Scientist: The target is a DUF4123 domain-containing protein from Xanthomonadaceae. Its sequence, possibly a single domain, is: MIDPALLERLRGVAFDGAATARDGVFAVLDGAMVERLPARLAVSGCEYSCLFSGALDPLLEEAAPHLVRLRADDPFGETVLRQGWNDHWGIVLHAGPGMGLYEVRQHLRRHLRVLDAEGRAMFFRFYDPRVFRLVIPQLERQARRDFFGPIRRFVVEDERPDTVLCFESNGALQGRAVALSPATLDTA

Our 64-residue minibinder starts as: MKLRINLKKNTDVPDSEKDELEKEIDEAGSNRKKLVKIAVKLLKKYPPKVLEFFSDIMDVIFSR

A model of the two together, with the target as the first chain:
């Protein structure tokens, strides 16, 4: 859970530049980490969709990743940042203009199954920030371009609770670290 | 085309945990409800890791 004193700065980082660029802001939330996620989304008023498909067993749906469109002043988006940040609820992303919920969902679904070096299928939990920050810096250039596709930025937890990682489609492999507290920057 | 990920250090599931999963999958056979419970357990038990190939579980997650 984020320190309440850092919440306003975190909100600023999560939405930074999206309105100017006409990007949509989305979260991918992990039903395995967020208690009763489908029920919470159903009453949130947000656009959302499960990343798994077909006639899902309710138990599987509960644990499944869900894509949610966020707006700066939505109560559910506030809950996600206040309660979920640093508790591995998910990741935030900015998708380019013209990318609605459906288009972002279809892109992300393509990457839930990946191949290892031997060609074996693996389930890629990119929406877990611990997995994301481990794997994304290791992607080869073409794989990174394919993974980002229409997504311009991912905003992800760092191991340090007062720091956010921003991964830009044309940015550094390790991402850009953003401090949430001015005191953290100045106490050296 | 599917991404290829060449994972290094600290991403492997221990062999003993893989063996337990394989036993559970084998015991479930084609029982969809049992396979769903295993899938839910995998999604919850191994959050920081990329899971290796378990085709029966993948079929449950991506079923048509």
């Amino acid at each position: 859970m984020i320190d309440p004193a850092l919440l306003e700065r975190l909100r600023g980082v999560a939405f930074d530049g999206a309105a100017t660029a006409r990007d949509g802001v989305f979260a991918v939330l992990d039903g395995a980490m967020v208690e009763r996620l489908p029920a919470r989304l159903a009453v949130s008023g947000c656009e959302y969709s499960c990343l798994f498909s077909g006639a899902l067993d309710p138990l599987l749906e509960e644990a499944a990743p869900h894509l949610v469109r966020l707006r700066a002043d939505d109560p559910f988006g506030e809950t996600v940042l206040r309660q979920g940040w640093n508790d591995h609820w998910g990741i935030v992303l900015h998708a380019g203009p013209g990318m609605g919920l459906y288009e972002v969902r279809q892109h992300l679904r393509r990457h839930l199954r990946v191949l290892d070096a031997e060609g074996r299928a693996m389930f890629f939990r990119f929406y877990d920030p611990r997995v994301f920050r481990l794997v994304i810096p290791q992607l080869e250039r073409q794989a990174r371009r394919d993974f980002f596709g229409p997504i311009r930025r991912f905003v992800v937890e760092d191991e340090r609770p007062d720091t956010v990682l921003c991964f830009e489609s044309n940015g550094a492999l390790q991402g850009r670290a953003v401090a949430l507290s001015p005191a953290t920057l100045d106490t050296a | 085309m599917k991404l290829r990920i060449n994972l290094k250090k600290n991403t492997d599931v221990p062999d003993s945990e893989k063996d337990e999963l394989e036993k559970e999958i084998d015991e479930a056979g084609s029982n969809r409800k049992k396979l769903v419970k295993i899938a839910v357990k995998l999604l919850k038990k191994y959050p920081p890791k990329v899971l290796e190939f378990f085709s029966d579980i993948m079929d449950v997650i991506f079923s048509r």

Where does it sit?

Colleague: Along the target's strands around Leu115 and Phe123, and against neighboring helices and loops. All structures here are modeled, so every effect on binding is a prediction rather than a measurement.

Scientist: The first round is L3F/L7A/F53I/S63A. How does it fare?

Colleague: It scores below the starting design, which remains the parent sequence. Binder Leu3, in the N-terminal loop, packs against target His111, Val114, Ala143 and Phe147 and shares a backbone hydrogen bond with Leu115. Phe3 holds none of these, and Ala7 loses target Val135. Positions 53 and 63 make no lasting contact either way.

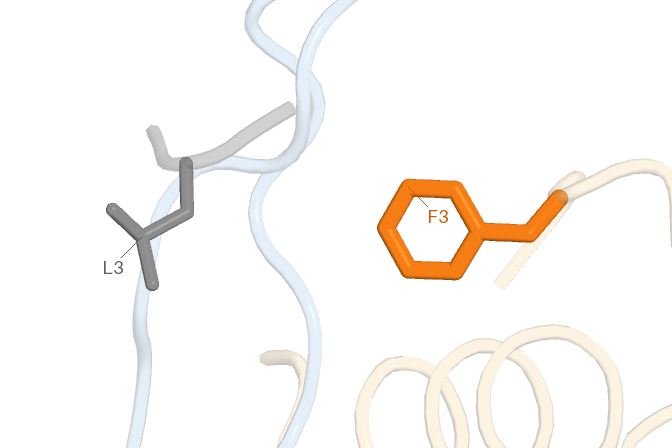
L3F in overlay, with no target residue near enough to draw; close-ups show old side chains gray, new ones orange and target residues blue. Dashes in these pictures mark polar contacts in a single prediction; some don't hold up in repeat predictions, and the text doesn't count them.

Scientist: What about I5E?

Colleague: That is inferior by the score. Binder Ile5 sits among target Val114, Phe124, Val135 and Leu139, with its backbone bonded to Leu115. Glu5 loses all of this, and neighboring Leu3 loses its backbone bond too. Burying a charge there is probably costly enough to loosen the segment.

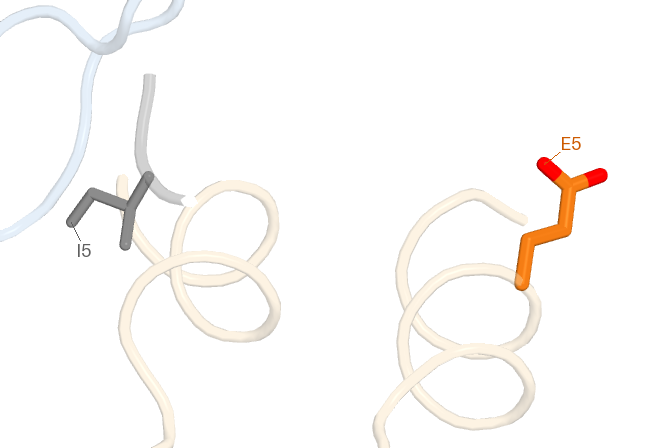
I5E in overlay, with no target residue within drawing range.

Scientist: And V36G/A39I/P47G/P48L?

Colleague: It scores far below the parent sequence, with no reliable placement on the target. In the binder's second helix, Val36 originally touches target Asp57 and Ala39 grazes Leu60. In the following loop, Pro47's backbone bonds to target Arg125 and Pro48 meets Arg130. Adding glycines and removing prolines may leave the region too flexible.

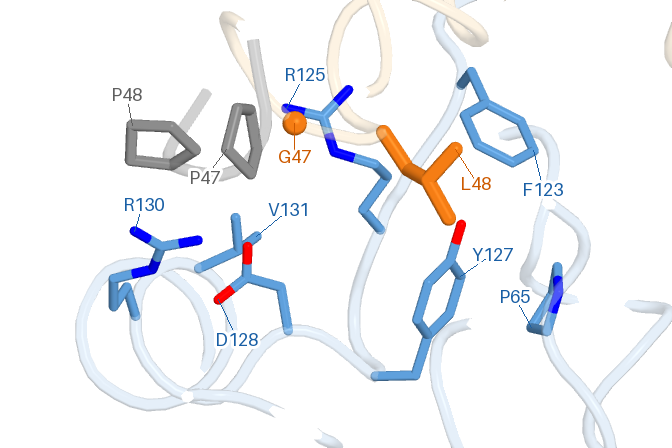
P48L and P47G laid onto the parent pose, near target Arg125 and Arg130.

Scientist: What does L43K do?

Colleague: The result is far inferior, and its pose is uncertain. Leu43, in the binder's second helix, rests on target Ala63 and Phe123. A charged lysine presumably suits that nonpolar surface poorly.

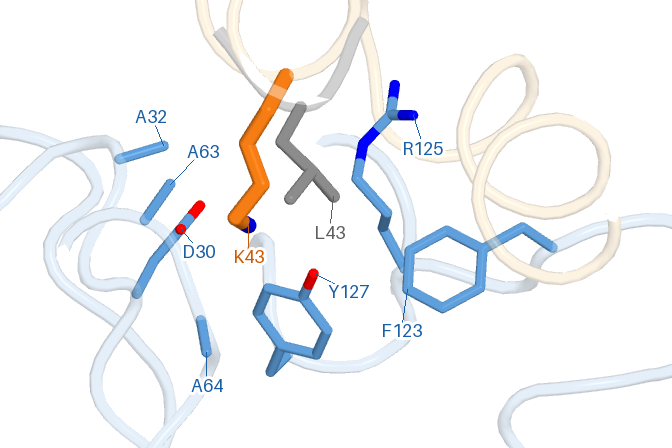
L43K laid onto the parent pose, beside target Ala63, Phe123 and Arg125.

Scientist: Suppose L3F comes alone?

Colleague: It scores below the parent sequence. Binder Phe3 keeps target Val114 and Ala143 and reaches Phe124, but gives up His111, Phe147 and the backbone bond to Leu115. The ring seems to fit only by displacing the backbone.

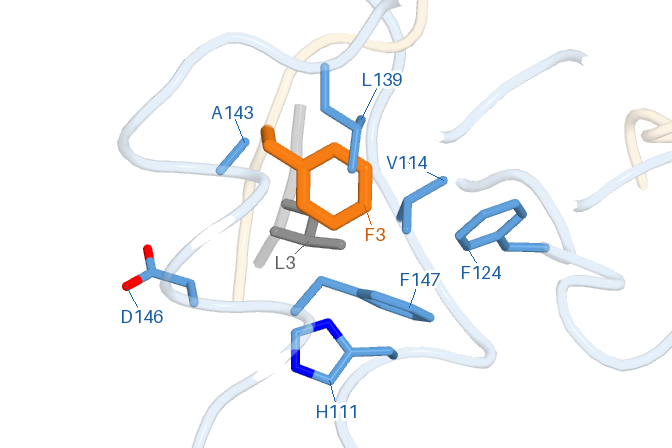
L3F among target Val114, Phe124, Ala143 and Phe147.

Scientist: How does L43F/Y46H/P48L/F62W compare?

Colleague: It is inferior by the score. Binder Phe43 trades target Ala63 for Arg125, His46 loses tyrosine's backbone bond to Arg125, and Leu48 moves from Arg130 to Val131 and Leu134. In the binder's third helix, Trp62 keeps phenylalanine's contacts with target Leu112, Arg113 and Phe123 and adds Phe52. The gains apparently fail to offset the losses.

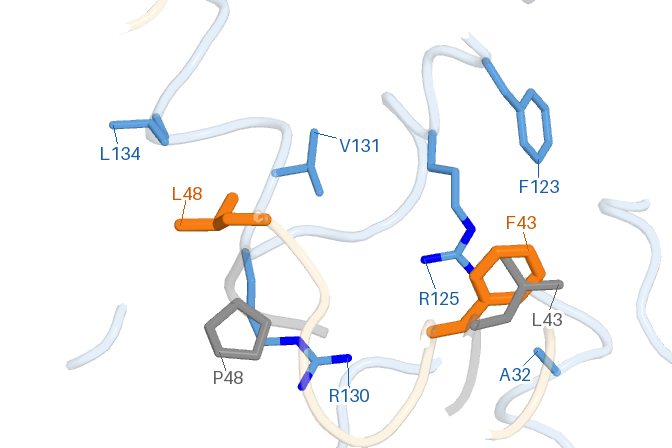
L43F and P48L in overlay, with target Phe123, Arg125, Val131 and Leu134.

Scientist: Take L7K/P47E/E52S/F62H.

Colleague: That scores below the parent sequence, and no dependable pose emerges. Three nonpolar binder residues become polar: Leu7 by target Val135, Pro47 by Arg125, and Phe62 by Leu112 and Phe123. Binder Glu52 only skims target Met122. Lost hydrophobic packing is plausible, though no single replacement can be blamed.

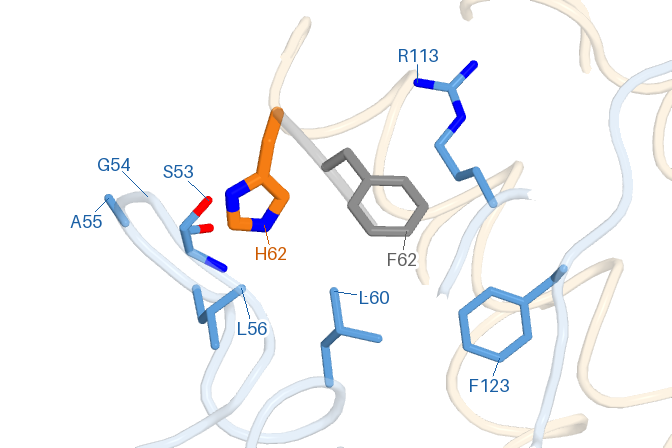
F62H laid onto the parent pose, near target Leu60, Arg113 and Phe123.

Scientist: And L43F by itself?

Colleague: By the score, it is inferior. The ring keeps target Phe123 and again exchanges Ala63 for Arg125. Along the same helix, binder Val40 loses target Leu60 while Lys37 gains Leu59, suggesting that the extra bulk shifts the helix.

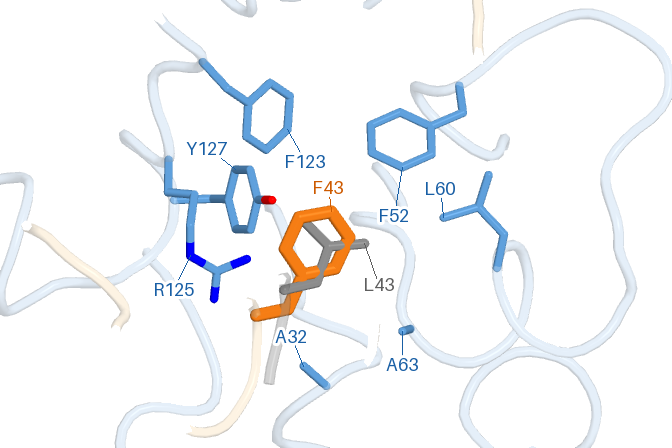
L43F with target Leu60, Ala63, Phe123 and Arg125.

Scientist: What happens with I61E?

Colleague: It scores far below the parent sequence and cannot be placed with confidence. Ile61, in the binder's third helix, leans on target Phe52. A carboxylate is probably a poor partner for that aromatic ring.

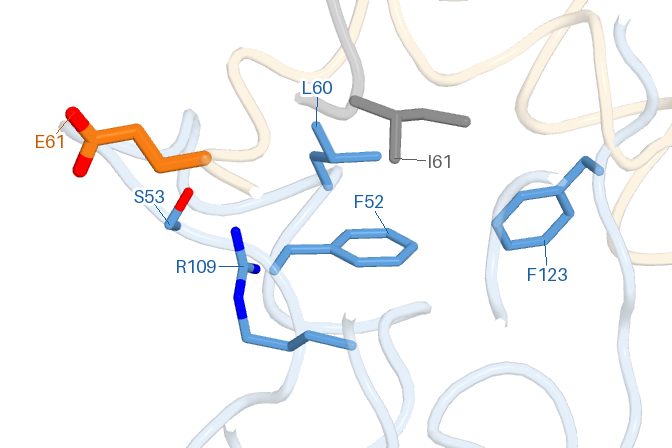
I61E laid onto the parent pose, beside target Phe52, Leu60 and Phe123.

Scientist: This round is K2P/D12S/E52P/F53G. What comes of it?

Colleague: It is superior by the score, and all four replacements enter the parent sequence. Binder Gly53 forms a backbone hydrogen bond with target Ala121, where phenylalanine had no stable contact. Pro2 keeps target Leu115 but drops Arg113, while Ser12 and Pro52 lightly touch Met122. Elsewhere, binder Lys8 gains target Gln138 and Ile61 gains Leu60, though Leu7 leaves Val135. Glycine may let the loop pair further along the target strand, but the credit belongs to the set.

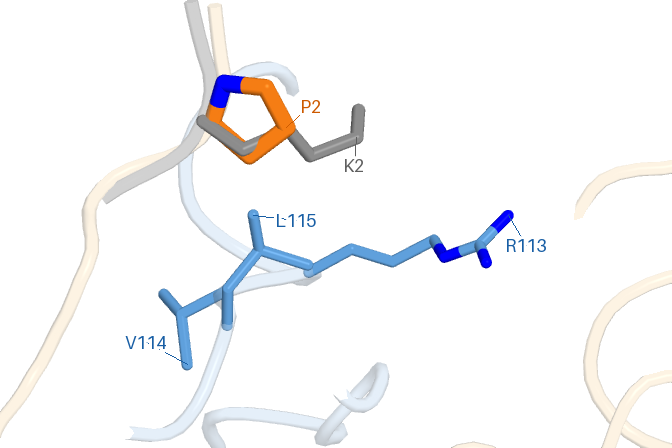
K2P next to target Arg113, Val114 and Leu115.

Scientist: From there, what about L3T/R4Q/A39N/I61M?

Colleague: It falls far below the new parent sequence in score. Binder Thr3 keeps the backbone bond and target Ala143, but loses His111, Val114 and Phe147. Gln4 preserves arginine's bonds to the backbone of target Asp116 and Ala117, Asn39 still just brushes Leu60, and Met61 adds Phe123. Binder Phe62 loses target Arg113. The underfilled pocket at position 3 is a likely contributor.

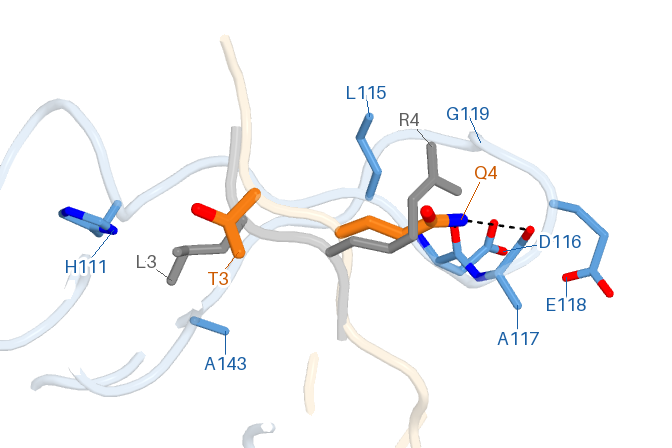
L3T and R4Q, with target His111, Leu115, Asp116 and Ala143.

Scientist: How about N6Q?

Colleague: The variant is inferior by the score. Both amides at this binder loop position only graze target Ala117 and Gln138. Binder Pro47 loses its backbone bond to target Arg125, but the local contacts offer no explanation.

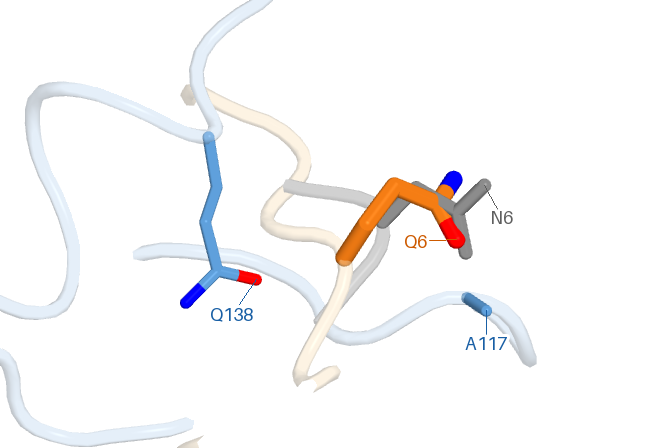
N6Q near target Ala117 and Gln138.

Scientist: And P2F/R4Q/L7A/L51V?

Colleague: That scores below the parent sequence. Binder Phe2 adds target Arg113, Gln4 keeps its hydrogen bonds, and Ala7 loses only faint contacts. Val51 retains the loop's backbone bond to target Phe123 but loses leucine's packing on Phe123 and Arg125, perhaps because it is too short. Binder Ile5 also loses target Leu139, and Lys49 its bond to Arg125.

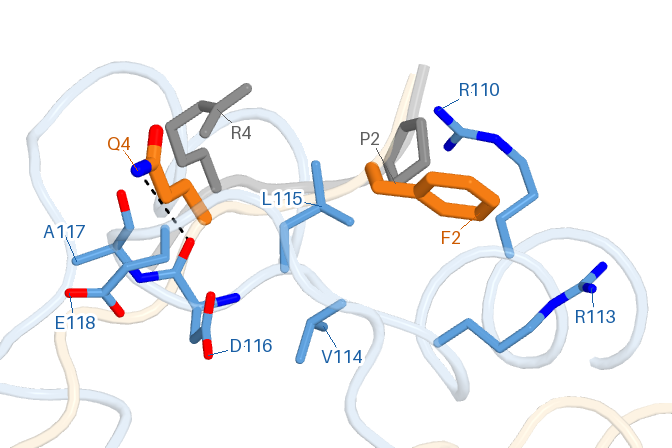
R4Q and P2F along target Arg113, Leu115, Asp116 and Ala117.

Scientist: Where does L3R/Y46W/L51I/I61L land?

Colleague: Far below the parent sequence by the score. Binder Arg3 makes a salt bridge with target Asp146 but abandons leucine's pocket. Leu61 loses target Phe52 and hardly reaches Leu60, Trp46 loses a faint touch on Arg125, and Ile51 keeps leucine's contacts. Binder Pro47 and Lys49 lose their backbone bonds to target Arg125. One salt bridge seems unable to repay so much.

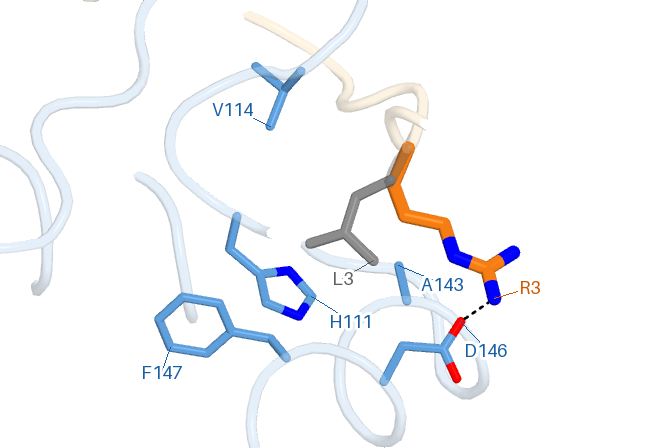
L3R with target His111, Val114, Asp146 and Phe147.

Scientist: What does P48K give?

Colleague: It scores above the parent sequence and is carried forward. Binder Pro48 packs only on target Arg130. Lysine keeps that contact, adds Leu134 and forms a salt bridge with Glu159, although binder Pro47 loses its bond to target Arg125. Lysine's hydrocarbon stem can pack while its charged tip reaches the acid, which probably explains the gain.

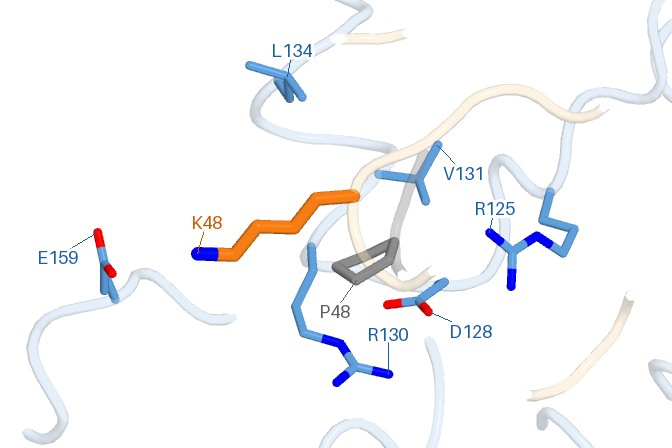
P48K with target Arg130, Leu134 and Glu159.

Scientist: Then K49R/V50E/M58P/I61T?

Colleague: That is far inferior by the score, with no trustworthy pose. In the parent sequence, binder Lys49's backbone bonds to target Arg125, Val50 packs on Met122 and Phe124, Met58 on Arg113 and Phe123, and Ile61 on Phe52, Leu60 and Phe123. Polar side chains at 50 and 61 could spoil that packing, and proline could break the third helix.

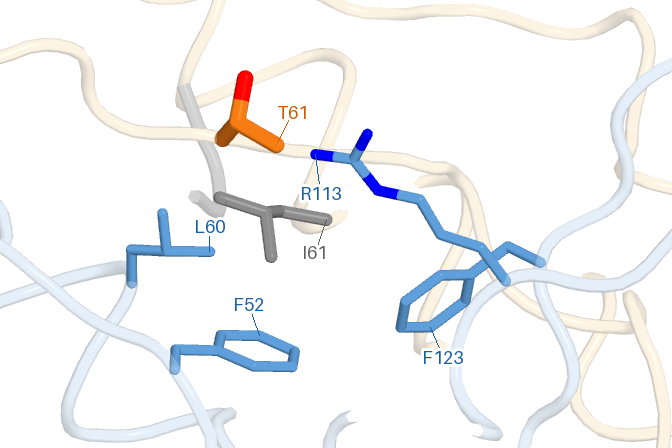
I61T laid onto the parent pose, near target Phe52, Leu60 and Phe123.

Scientist: And L43F/K48L/G53Y/F62W?

Colleague: The combination scores far below the parent sequence. Binder Leu48 loses target Leu134 and the Glu159 salt bridge, Phe43 loses Ala63, and Trp62 trades Arg113 and Phe123 for Phe52. Tyr53 adds packing on target Arg113 and Ala121 and keeps the backbone bond, so that bond does not require glycine. Three enlarged side chains may crowd the site.

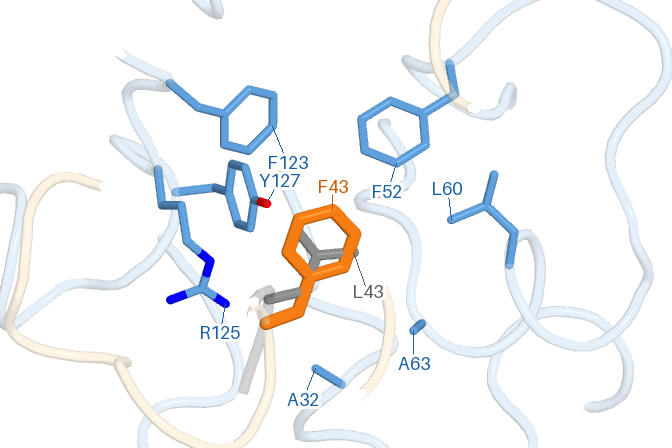
L43F beside target Phe52, Ala63, Phe123 and Arg125.

Scientist: Which design is best overall?

Colleague: The one carrying K2P/D12S/P48K/E52P/F53G. It scores far above the start, and its modeled interface is confident. Its sequence is: MPLRINLKKNTSVPDSEKDELEKEIDEAGSNRKKLVKIAVKLLKKYPKKVLPGFSDIMDVIFSR

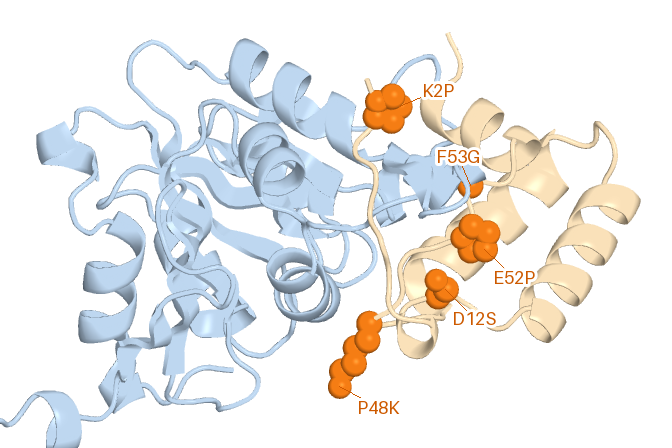
The final complex, with the target pale blue, the binder pale orange and side chains that differ from the start as orange spheres.

Scientist: So what does this target want from a binder?

Colleague: The predictions favor backbone pairing along its strands: binder Leu3 and Ile5 with target Leu115, Leu51 with Phe123, and Gly53 with Ala121. They favor aliphatic side chains at binder positions 3 and 5, filling the pockets around target Val114, and at 43 and 61, beside target Phe52 and Phe123. Binder Val40, Val50, Met58 and Phe62 complete the nonpolar surface, though none is tested alone. At the edge, lysine at binder position 48 suits target Glu159. The predictions argue against charge at binder positions 5, 43 and 61, and against swapping leucine for the bulkier phenylalanine at 3 or 43.